User: The target is an N-acetyltransferase domain-containing protein.

Target sequence: MLRAATDDDVDIIRRLRNQRANRDVSINSHEITADEHAGWWAKTSVDPTRRVLIYERGGTTAGVVNFFDLEGPTGAWGFFLDADGLAERGETLPAWIEVMREATAYAFDELGLEGLTGEVLEHNTVVRQMNRRFRFVEGTPEVRYADGRELTVIPISLRKQDRRAQGKKS

Starting nanobody, numbered sequentially: QVQLQESGGGLVQAGGSLRLSCAASGNISGVKVYGWYRQAPGKEREFVAGIQGERTGYADSVKGRFTISRDNAKNTVYLQMNSLKPEDTAVYYCAALDVVLNKNYWGQGTQVTVSS

This is the structural model for those sequences.
């Protein structure tokens, strides 16, 4: 279940983002401070080209989905999960599949996008495999410099007409 | 449809002030968030300020110098720009979000030029 983030979600968004598993696969890998995060929320919460959604599972927060660059028919996205909590419960894979399904449906059916773009680190082979399962197409690798290190980043894209068929629950 | 019409741009000396206006018209009943963006030559478009209800937010580069406000009776959003610097030179765009339709709208932009 995806819902809009509110001010009450600010602390848990930061806590999940700072989990080691999430930092290790992020372009910006440093620990996000409370001041950095408050500054981010102050801008993001009033930015009409962004959406921050909470992914809930069993009535609890299990992840965060971000949409951004919503300036035309194509938008960008990314997400992270409660990696520690989901792993502890053995729910990582089913939660990941669910959030991919719900977030792409939100992008194409709620936001009305024609295309959805993102990025993944080259070494993140598990995410690249999941992206292919959902029919995302990889582009040309790009070198990026962030947090004092050189990264190879793979752009990804999905056109609305190429998306995986989605089962609906009544 | 929502239409956004910016006005108030122009030439101004460094240290001066300008007020931009963005008049919203059309089917605006679901429009809850307004923002200002700017794009300098050769640069990407960047967030400047946003407003939803009484909540406001600013880019770090303009905080303390720029103020966003709204006149609900006129369906107009303002950007008061004080202590202008040459680096504030850009085309300024108004943006709106209809939260019911989940749809963004953009104005055509107004040029602001700050001379040293």

Advisor: All structures and binding effects here are model predictions, so experiments might show something different.

User: What happens with proline in place of Gly57 and tyrosine in place of Asn104 in the nanobody? Gly57 grazes target Ala42 and Val46, while Asn104 hydrogen-bonds to target Arg51 and the backbone of Pro48 and Leu70.

Advisor: The predicted effect is strongly negative, with no reliable binding arrangement. Proline may strain the backbone, or tyrosine may be too large for asparagine's polar site.

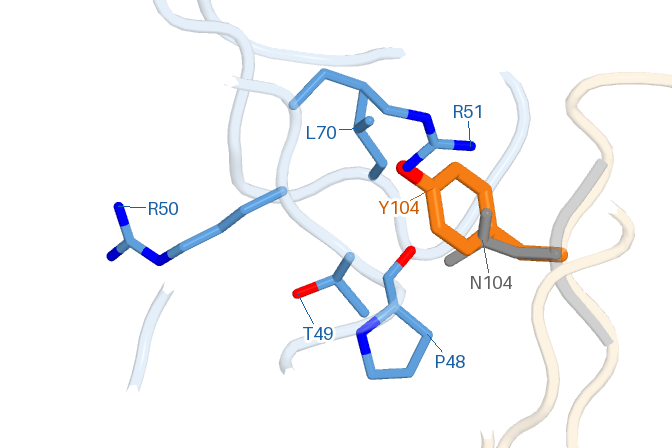
Tyrosine at 104, overlaid on the earlier pose near target Pro48, Arg51 and Leu70, with the old side chain gray, the new orange and the target blue. Here and below, any dashes link polar atoms that lie close in one sampled model; the text counts only contacts that most of the models share.

User: What about tryptophan in place of Tyr34 and asparagine in place of Gly57? Both original residues brush target Val46, and Gly57 also Ala42.

Advisor: Again the predicted effect is strongly negative, and the docking is uncertain. Both designs replace Gly57, hinting that it needs to stay small or flexible, though neither isolates it.

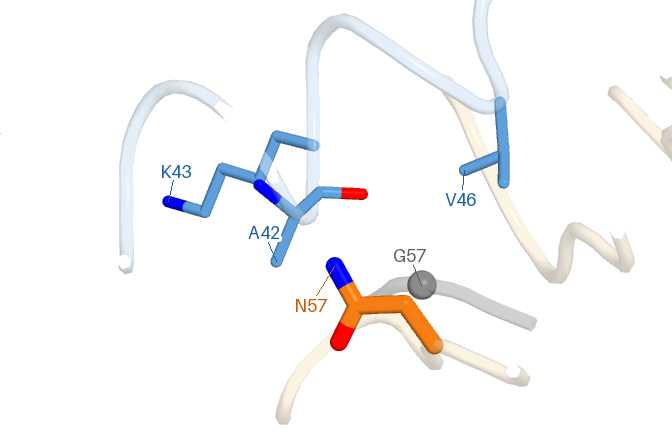
Asparagine at 57 near target Ala42, Lys43 and Val46.

User: Suppose we put alanine in place of Val33, histidine in place of Ala95 and aspartate in place of Asn102. Val33 rests on target Val46 and Pro48, Ala95 skims Pro48, and Asn102 hydrogen-bonds to target Arg51 and Tyr106.

Advisor: This trio has a large negative predicted effect and yields no dependable complex. Histidine might crowd target Pro48, or aspartate might repel target Glu110.

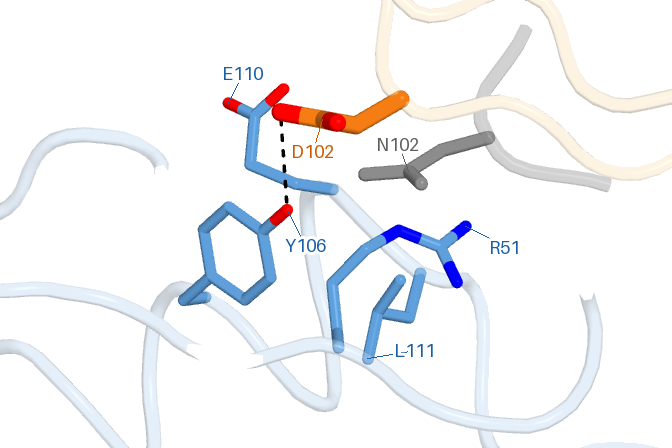
Aspartate at 102 near target Arg51, Tyr106 and Glu110.

User: And tryptophan in place of Ile51, phenylalanine in place of Asn102 and isoleucine in place of Asn104? Ile51 grazes target Val46, and both asparagines make hydrogen bonds, including to target Arg51.

Advisor: The predicted effect is sharply negative, without a trustworthy fit. Hydrophobic side chains cannot reproduce those bonds, which may contribute.

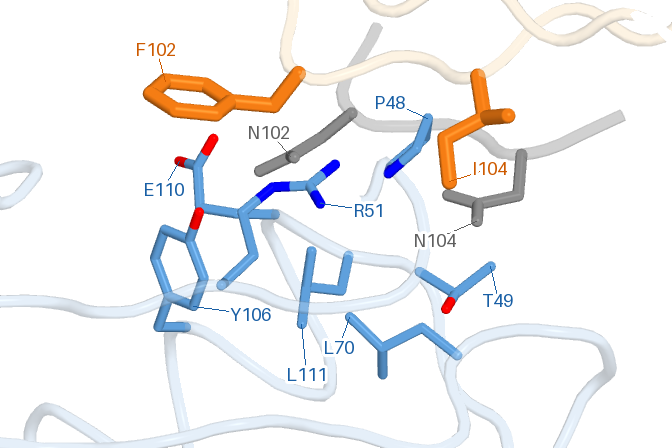
Phenylalanine at 102 and isoleucine at 104 near target Pro48, Arg51 and Tyr106.

User: How does histidine in place of Leu97 fare? This CDR3 leucine lies against target Pro48 and Arg51.

Advisor: Even alone, its predicted effect is strongly negative. No convincing complex forms, suggesting that a polar ring substitutes poorly for leucine's nonpolar packing.

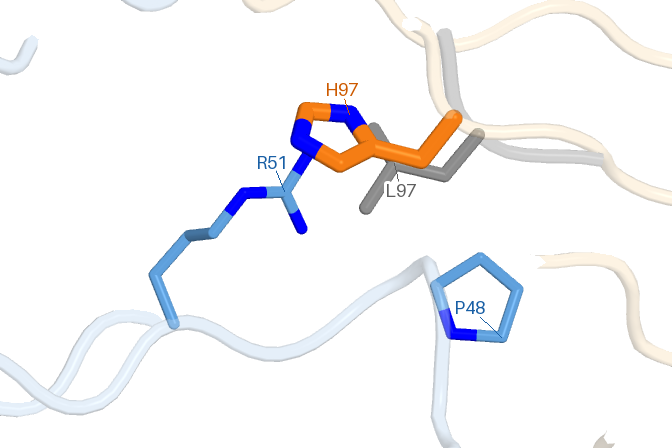
Histidine at 97 beside target Pro48 and Arg51.

User: What about valine in place of Ala95, which only skims target Pro48?

Advisor: The predicted effect is positive, and this design becomes the reference. Val95 packs against target Pro48, its extra methyl groups probably filling spare room. Nanobody Asn104 also settles against that proline but loses its bond to target Arg51, while nanobody Tyr37 stops packing on the proline.

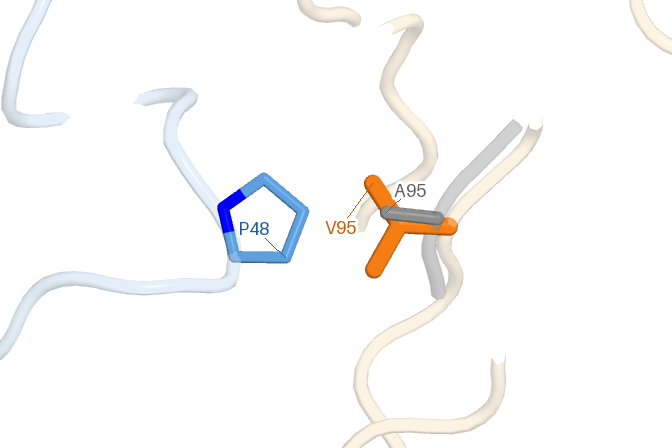
Valine at 95 beside target Pro48.

User: Next is isoleucine in place of Val33 with methionine in place of Gly35. Val33 packs against target Val46 and Pro48, and Gly35 just reaches Pro48.

Advisor: Their predicted effect is heavily negative, leaving the placement unresolved. There may be no room for methionine so near the proline.

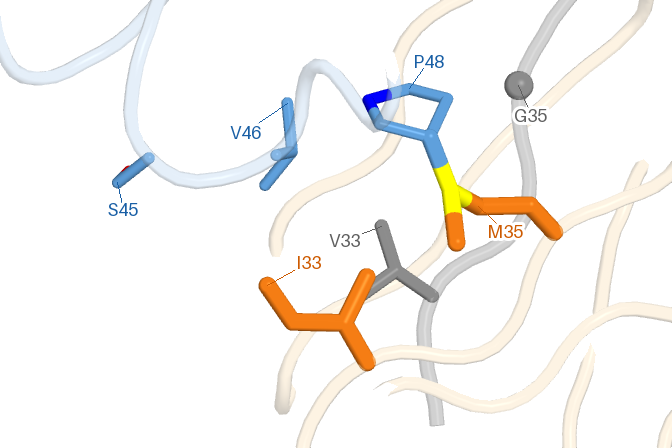
Isoleucine at 33 and methionine at 35 near target Val46 and Pro48.

User: And glycine in place of Val33, at that same contact with target Val46 and Pro48?

Advisor: Here the predicted effect is negative. Gly33 makes no lasting contact, and nanobody Leu97 comes away from target Arg51. Reduced packing probably costs something in this setting.

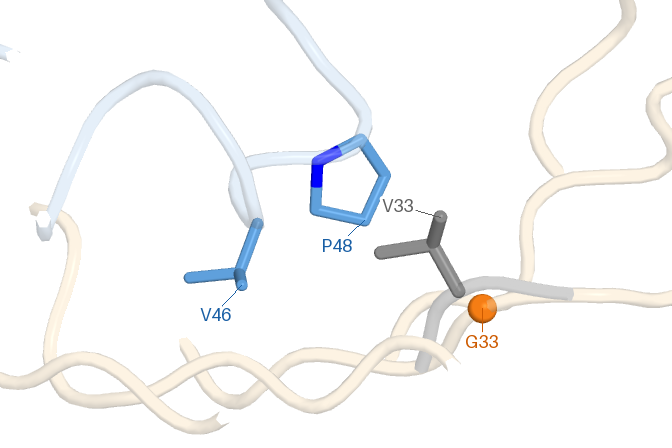
Glycine at 33 near target Val46 and Pro48.

User: What follows from leucine in place of Thr56 and asparagine in place of Lys103? Thr56 brushes target Ala42 and Val46, and Lys103 brushes target Arg51.

Advisor: A negative predicted effect. Leu56 grazes only Val46, Asn103 still brushes Arg51, and nanobody Arg45 gains packing against target Glu71. These small shifts don't explain the decline.

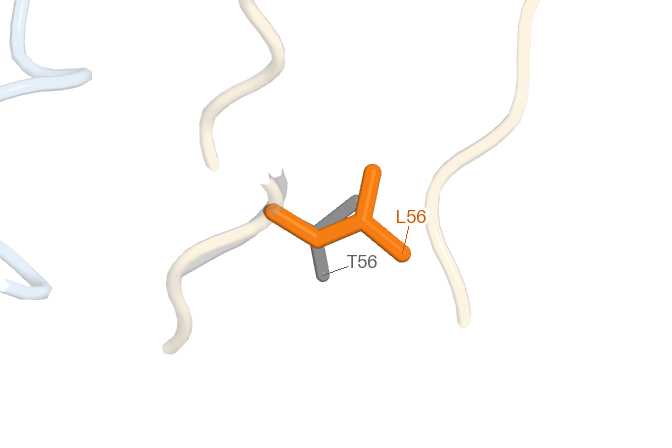
Leucine at 56, with no target residue close enough to draw.

User: Consider isoleucine in place of Val33, arginine in place of Gln52 and alanine in place of Val95. Both valines pack against target Pro48, Val33 also against Val46, and Gln52 skims target Ser45 and Val46.

Advisor: The predicted effect is about neutral, so the reference stays. Ile33 and Arg52 keep their predecessors' contacts, while Ala95 loosens from Pro48. Nanobody Asn104 loses contacts with target Pro48 and Leu70, perhaps offset by new packing from nanobody Tyr37, Arg45 and Asn102. Isoleucine's tolerance here points toward methionine as the earlier problem.

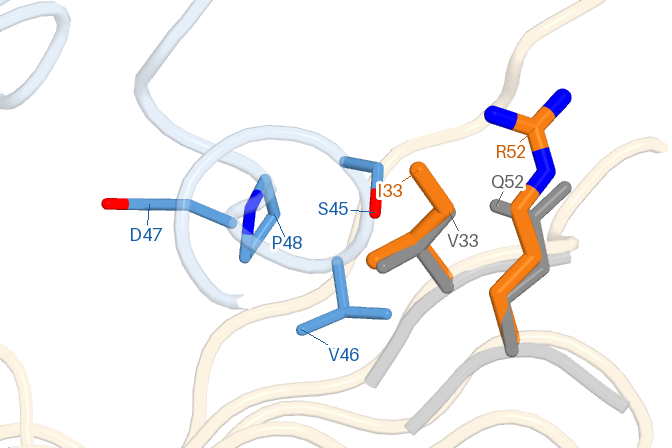
Isoleucine at 33 and arginine at 52 near target Ser45, Val46 and Pro48.

User: What about valine in place of Gly35, glycine in place of Arg55 and glutamine in place of Leu97? Gly35 grazes target Pro48, Arg55 salt-bridges to target Asp7 and rests on Val46, and Leu97 packs against target Pro48 and Arg51.

Advisor: The predicted effect is severely negative, with no credible docking. Crowding, the missing positive charge and reduced nonpolar packing could each contribute.

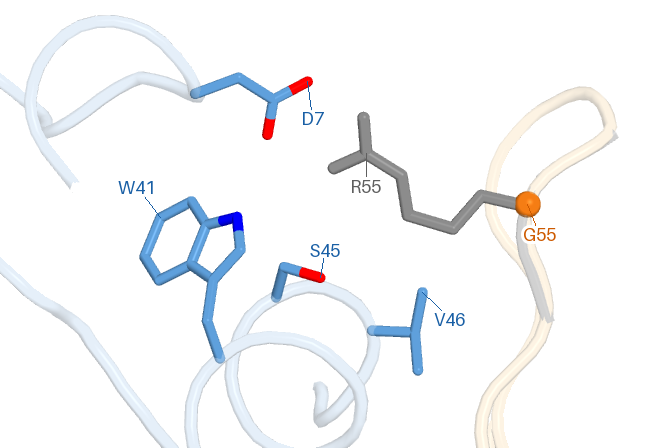
Glycine at 55, overlaid on the earlier pose near target Asp7 and Val46.

User: And aspartate in place of Gly50, which lightly touches target Val46?

Advisor: That one substitution has a large negative predicted effect, and no settled complex emerges. It probably pushes a charged side chain into a tight space near the target's valine and Asp47.

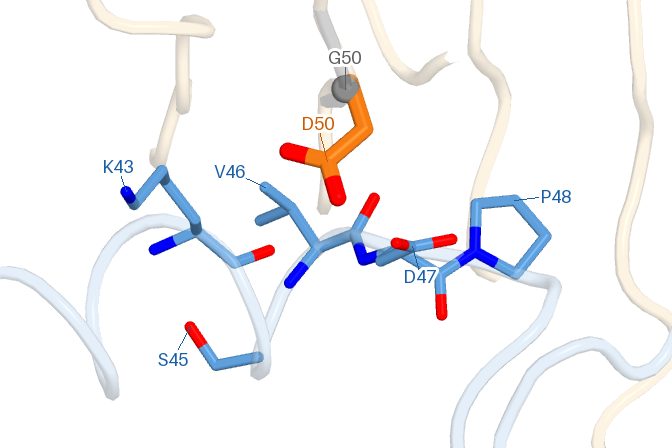
Aspartate at 50, overlaid on the earlier pose near target Val46 and Asp47.

User: How about tryptophan in place of Val95, which sits against target Pro48?

Advisor: Its predicted effect is strongly negative, with no reliable fit. A site that accepts alanine and valine is probably too shallow for a large ring.

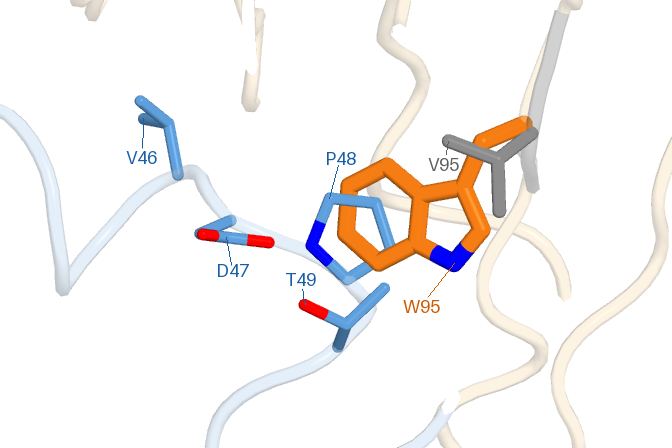
Tryptophan at 95, overlaid on the earlier pose near target Pro48 and Thr49.

User: Take tryptophan in place of Tyr34, arginine in place of Gln52 and lysine in place of Arg55. Tyr34 skims target Val46 and Pro48, Gln52 skims target Ser45 and Val46, and Arg55 pairs with target Asp7 while resting on Val46.

Advisor: Together they give a positive predicted effect and become the new reference. Lys55 keeps both contacts and adds a hydrogen bond to target Ser45. Trp34 and Arg52 remain peripheral, and nanobody Asn104 stops packing against Pro48. The added bond may help, but no substitution is isolated. Accepting Trp34 also strengthens the earlier suspicion about replacing Gly57.

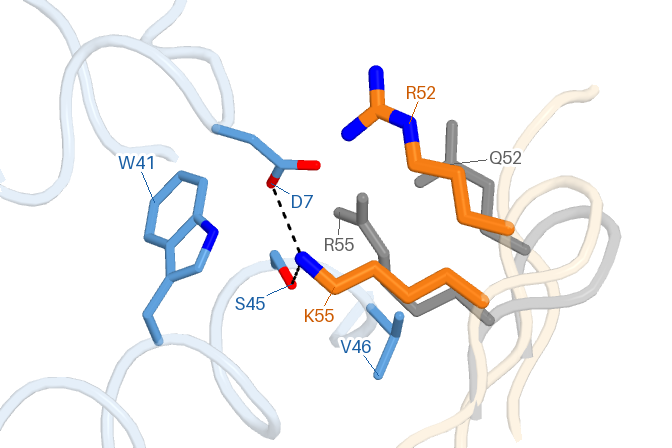
Lysine at 55 and arginine at 52 near target Asp7, Ser45 and Val46.

User: What about glycine in place of Val33 with threonine in place of Asn104? Val33 packs against target Val46 and Pro48, and Asn104 bonds to the target backbone at Pro48 and Leu70.

Advisor: The predicted effect is positive, making this the reference. Thr104 keeps the Pro48 bond, packs against target Thr49 and hydrogen-bonds to target Arg51, while nanobody Trp106 takes over the Leu70 bond. Gly33 merely grazes Pro48, nanobody Leu97 leaves Arg51, and nanobody Asp60 loses a salt bridge to target Lys43. Since Gly33 alone hurt an earlier reference, threonine's compact mix of hydroxyl and methyl plausibly drives the gain, though it is never tested alone.

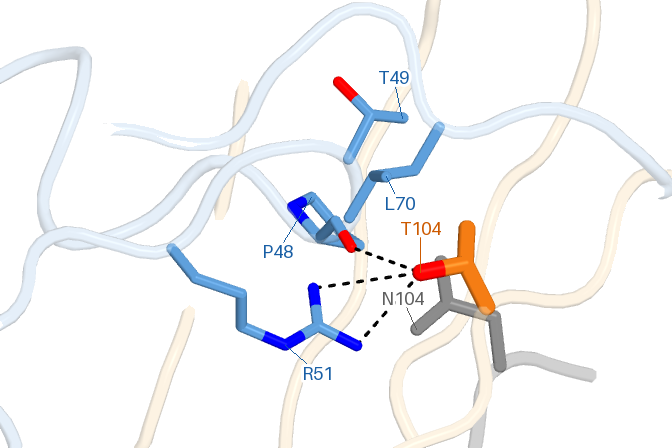
Threonine at 104 among target Pro48, Thr49, Arg51 and Leu70.

User: And arginine in place of Gly50 with tryptophan in place of Tyr58? Gly50 brushes target Val46, and Tyr58 brushes target Lys43.

Advisor: This pair's predicted effect is strongly negative, and the docking is uncertain. With both charges faring badly at 50, lack of space seems plausible, although tryptophan may contribute.

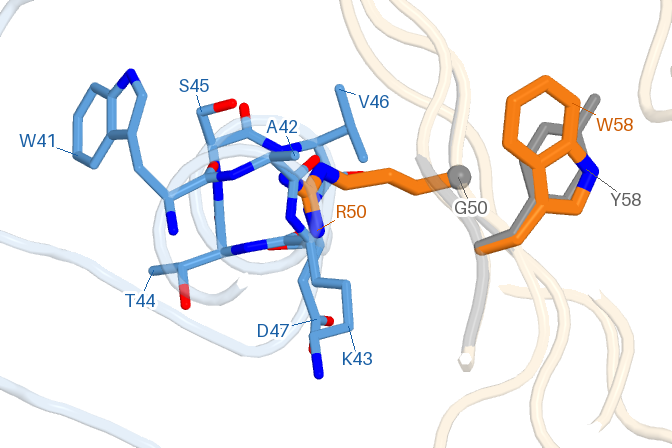
Arginine at 50 and tryptophan at 58, overlaid on the earlier pose near target Lys43 and Val46.

User: What does phenylalanine in place of Ile51 do? The isoleucine only grazes target Val46.

Advisor: The predicted effect is essentially neutral, and the reference stands. Phe51 grazes Val46 too, and nanobody Arg52 now packs against it. Position 51 seems to contribute little directly.

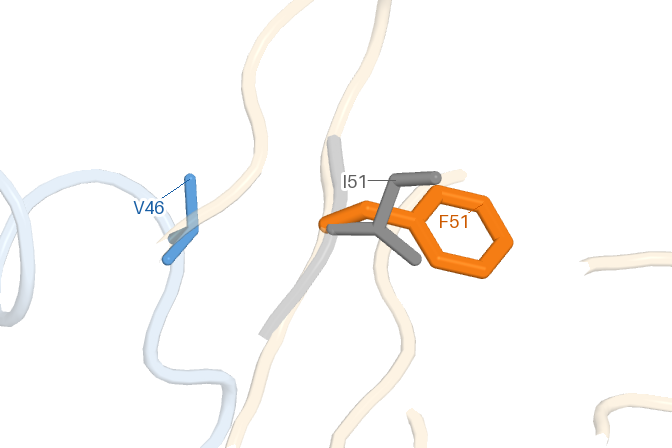
Phenylalanine at 51 near target Val46.

User: Which design is best overall, and what does this target want?

Advisor: The best carries Gly33, Trp34, Arg52, Lys55, Val95 and Thr104. It has a confident modelled interface and is predicted to be far better than the start.

Final sequence: QVQLQESGGGLVQAGGSLRLSCAASGNISGVKGWGWYRQAPGKEREFVAGIRGEKTGYADSVKGRFTISRDNAKNTVYLQMNSLKPEDTAVYYCVALDVVLNKTYWGQGTQVTVSS

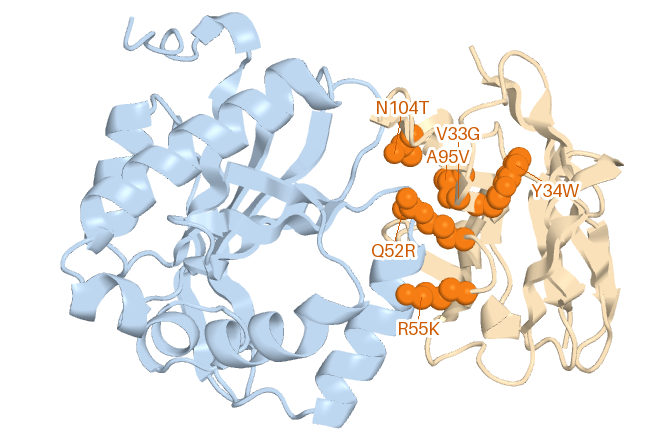
The final complex, with the target pale blue, the nanobody pale orange and changed side chains as orange spheres.

The predictions favor a close fit around the target loop at Asp47, Pro48 and Thr49. Modest nonpolar side chains, nanobody Val95 and Leu97, cover the proline. Small polar ones, nanobody Asn102 and Thr104, hydrogen-bond to target Arg51, reaching target Tyr106 and the Pro48 backbone respectively. A positive charge at nanobody position 55 pairs with target Asp7.

The nanobody's framework, never varied, supplies much of the rest. Its Tyr37 bonds to target Asp47 and Thr49, its Phe47 packs against target Lys43 and Asp47, its Arg45 pairs with target Glu71, and its Trp106 contacts target Thr49, Leu70 and Glu71.

The predictions disfavor large rings at nanobody position 95, polar replacements at 97 and charge at 50. Less certainly, because those substitutions come in combinations, they favor keeping glycine at 35 and 57 and avoiding bulky hydrophobic side chains at 102 and 104.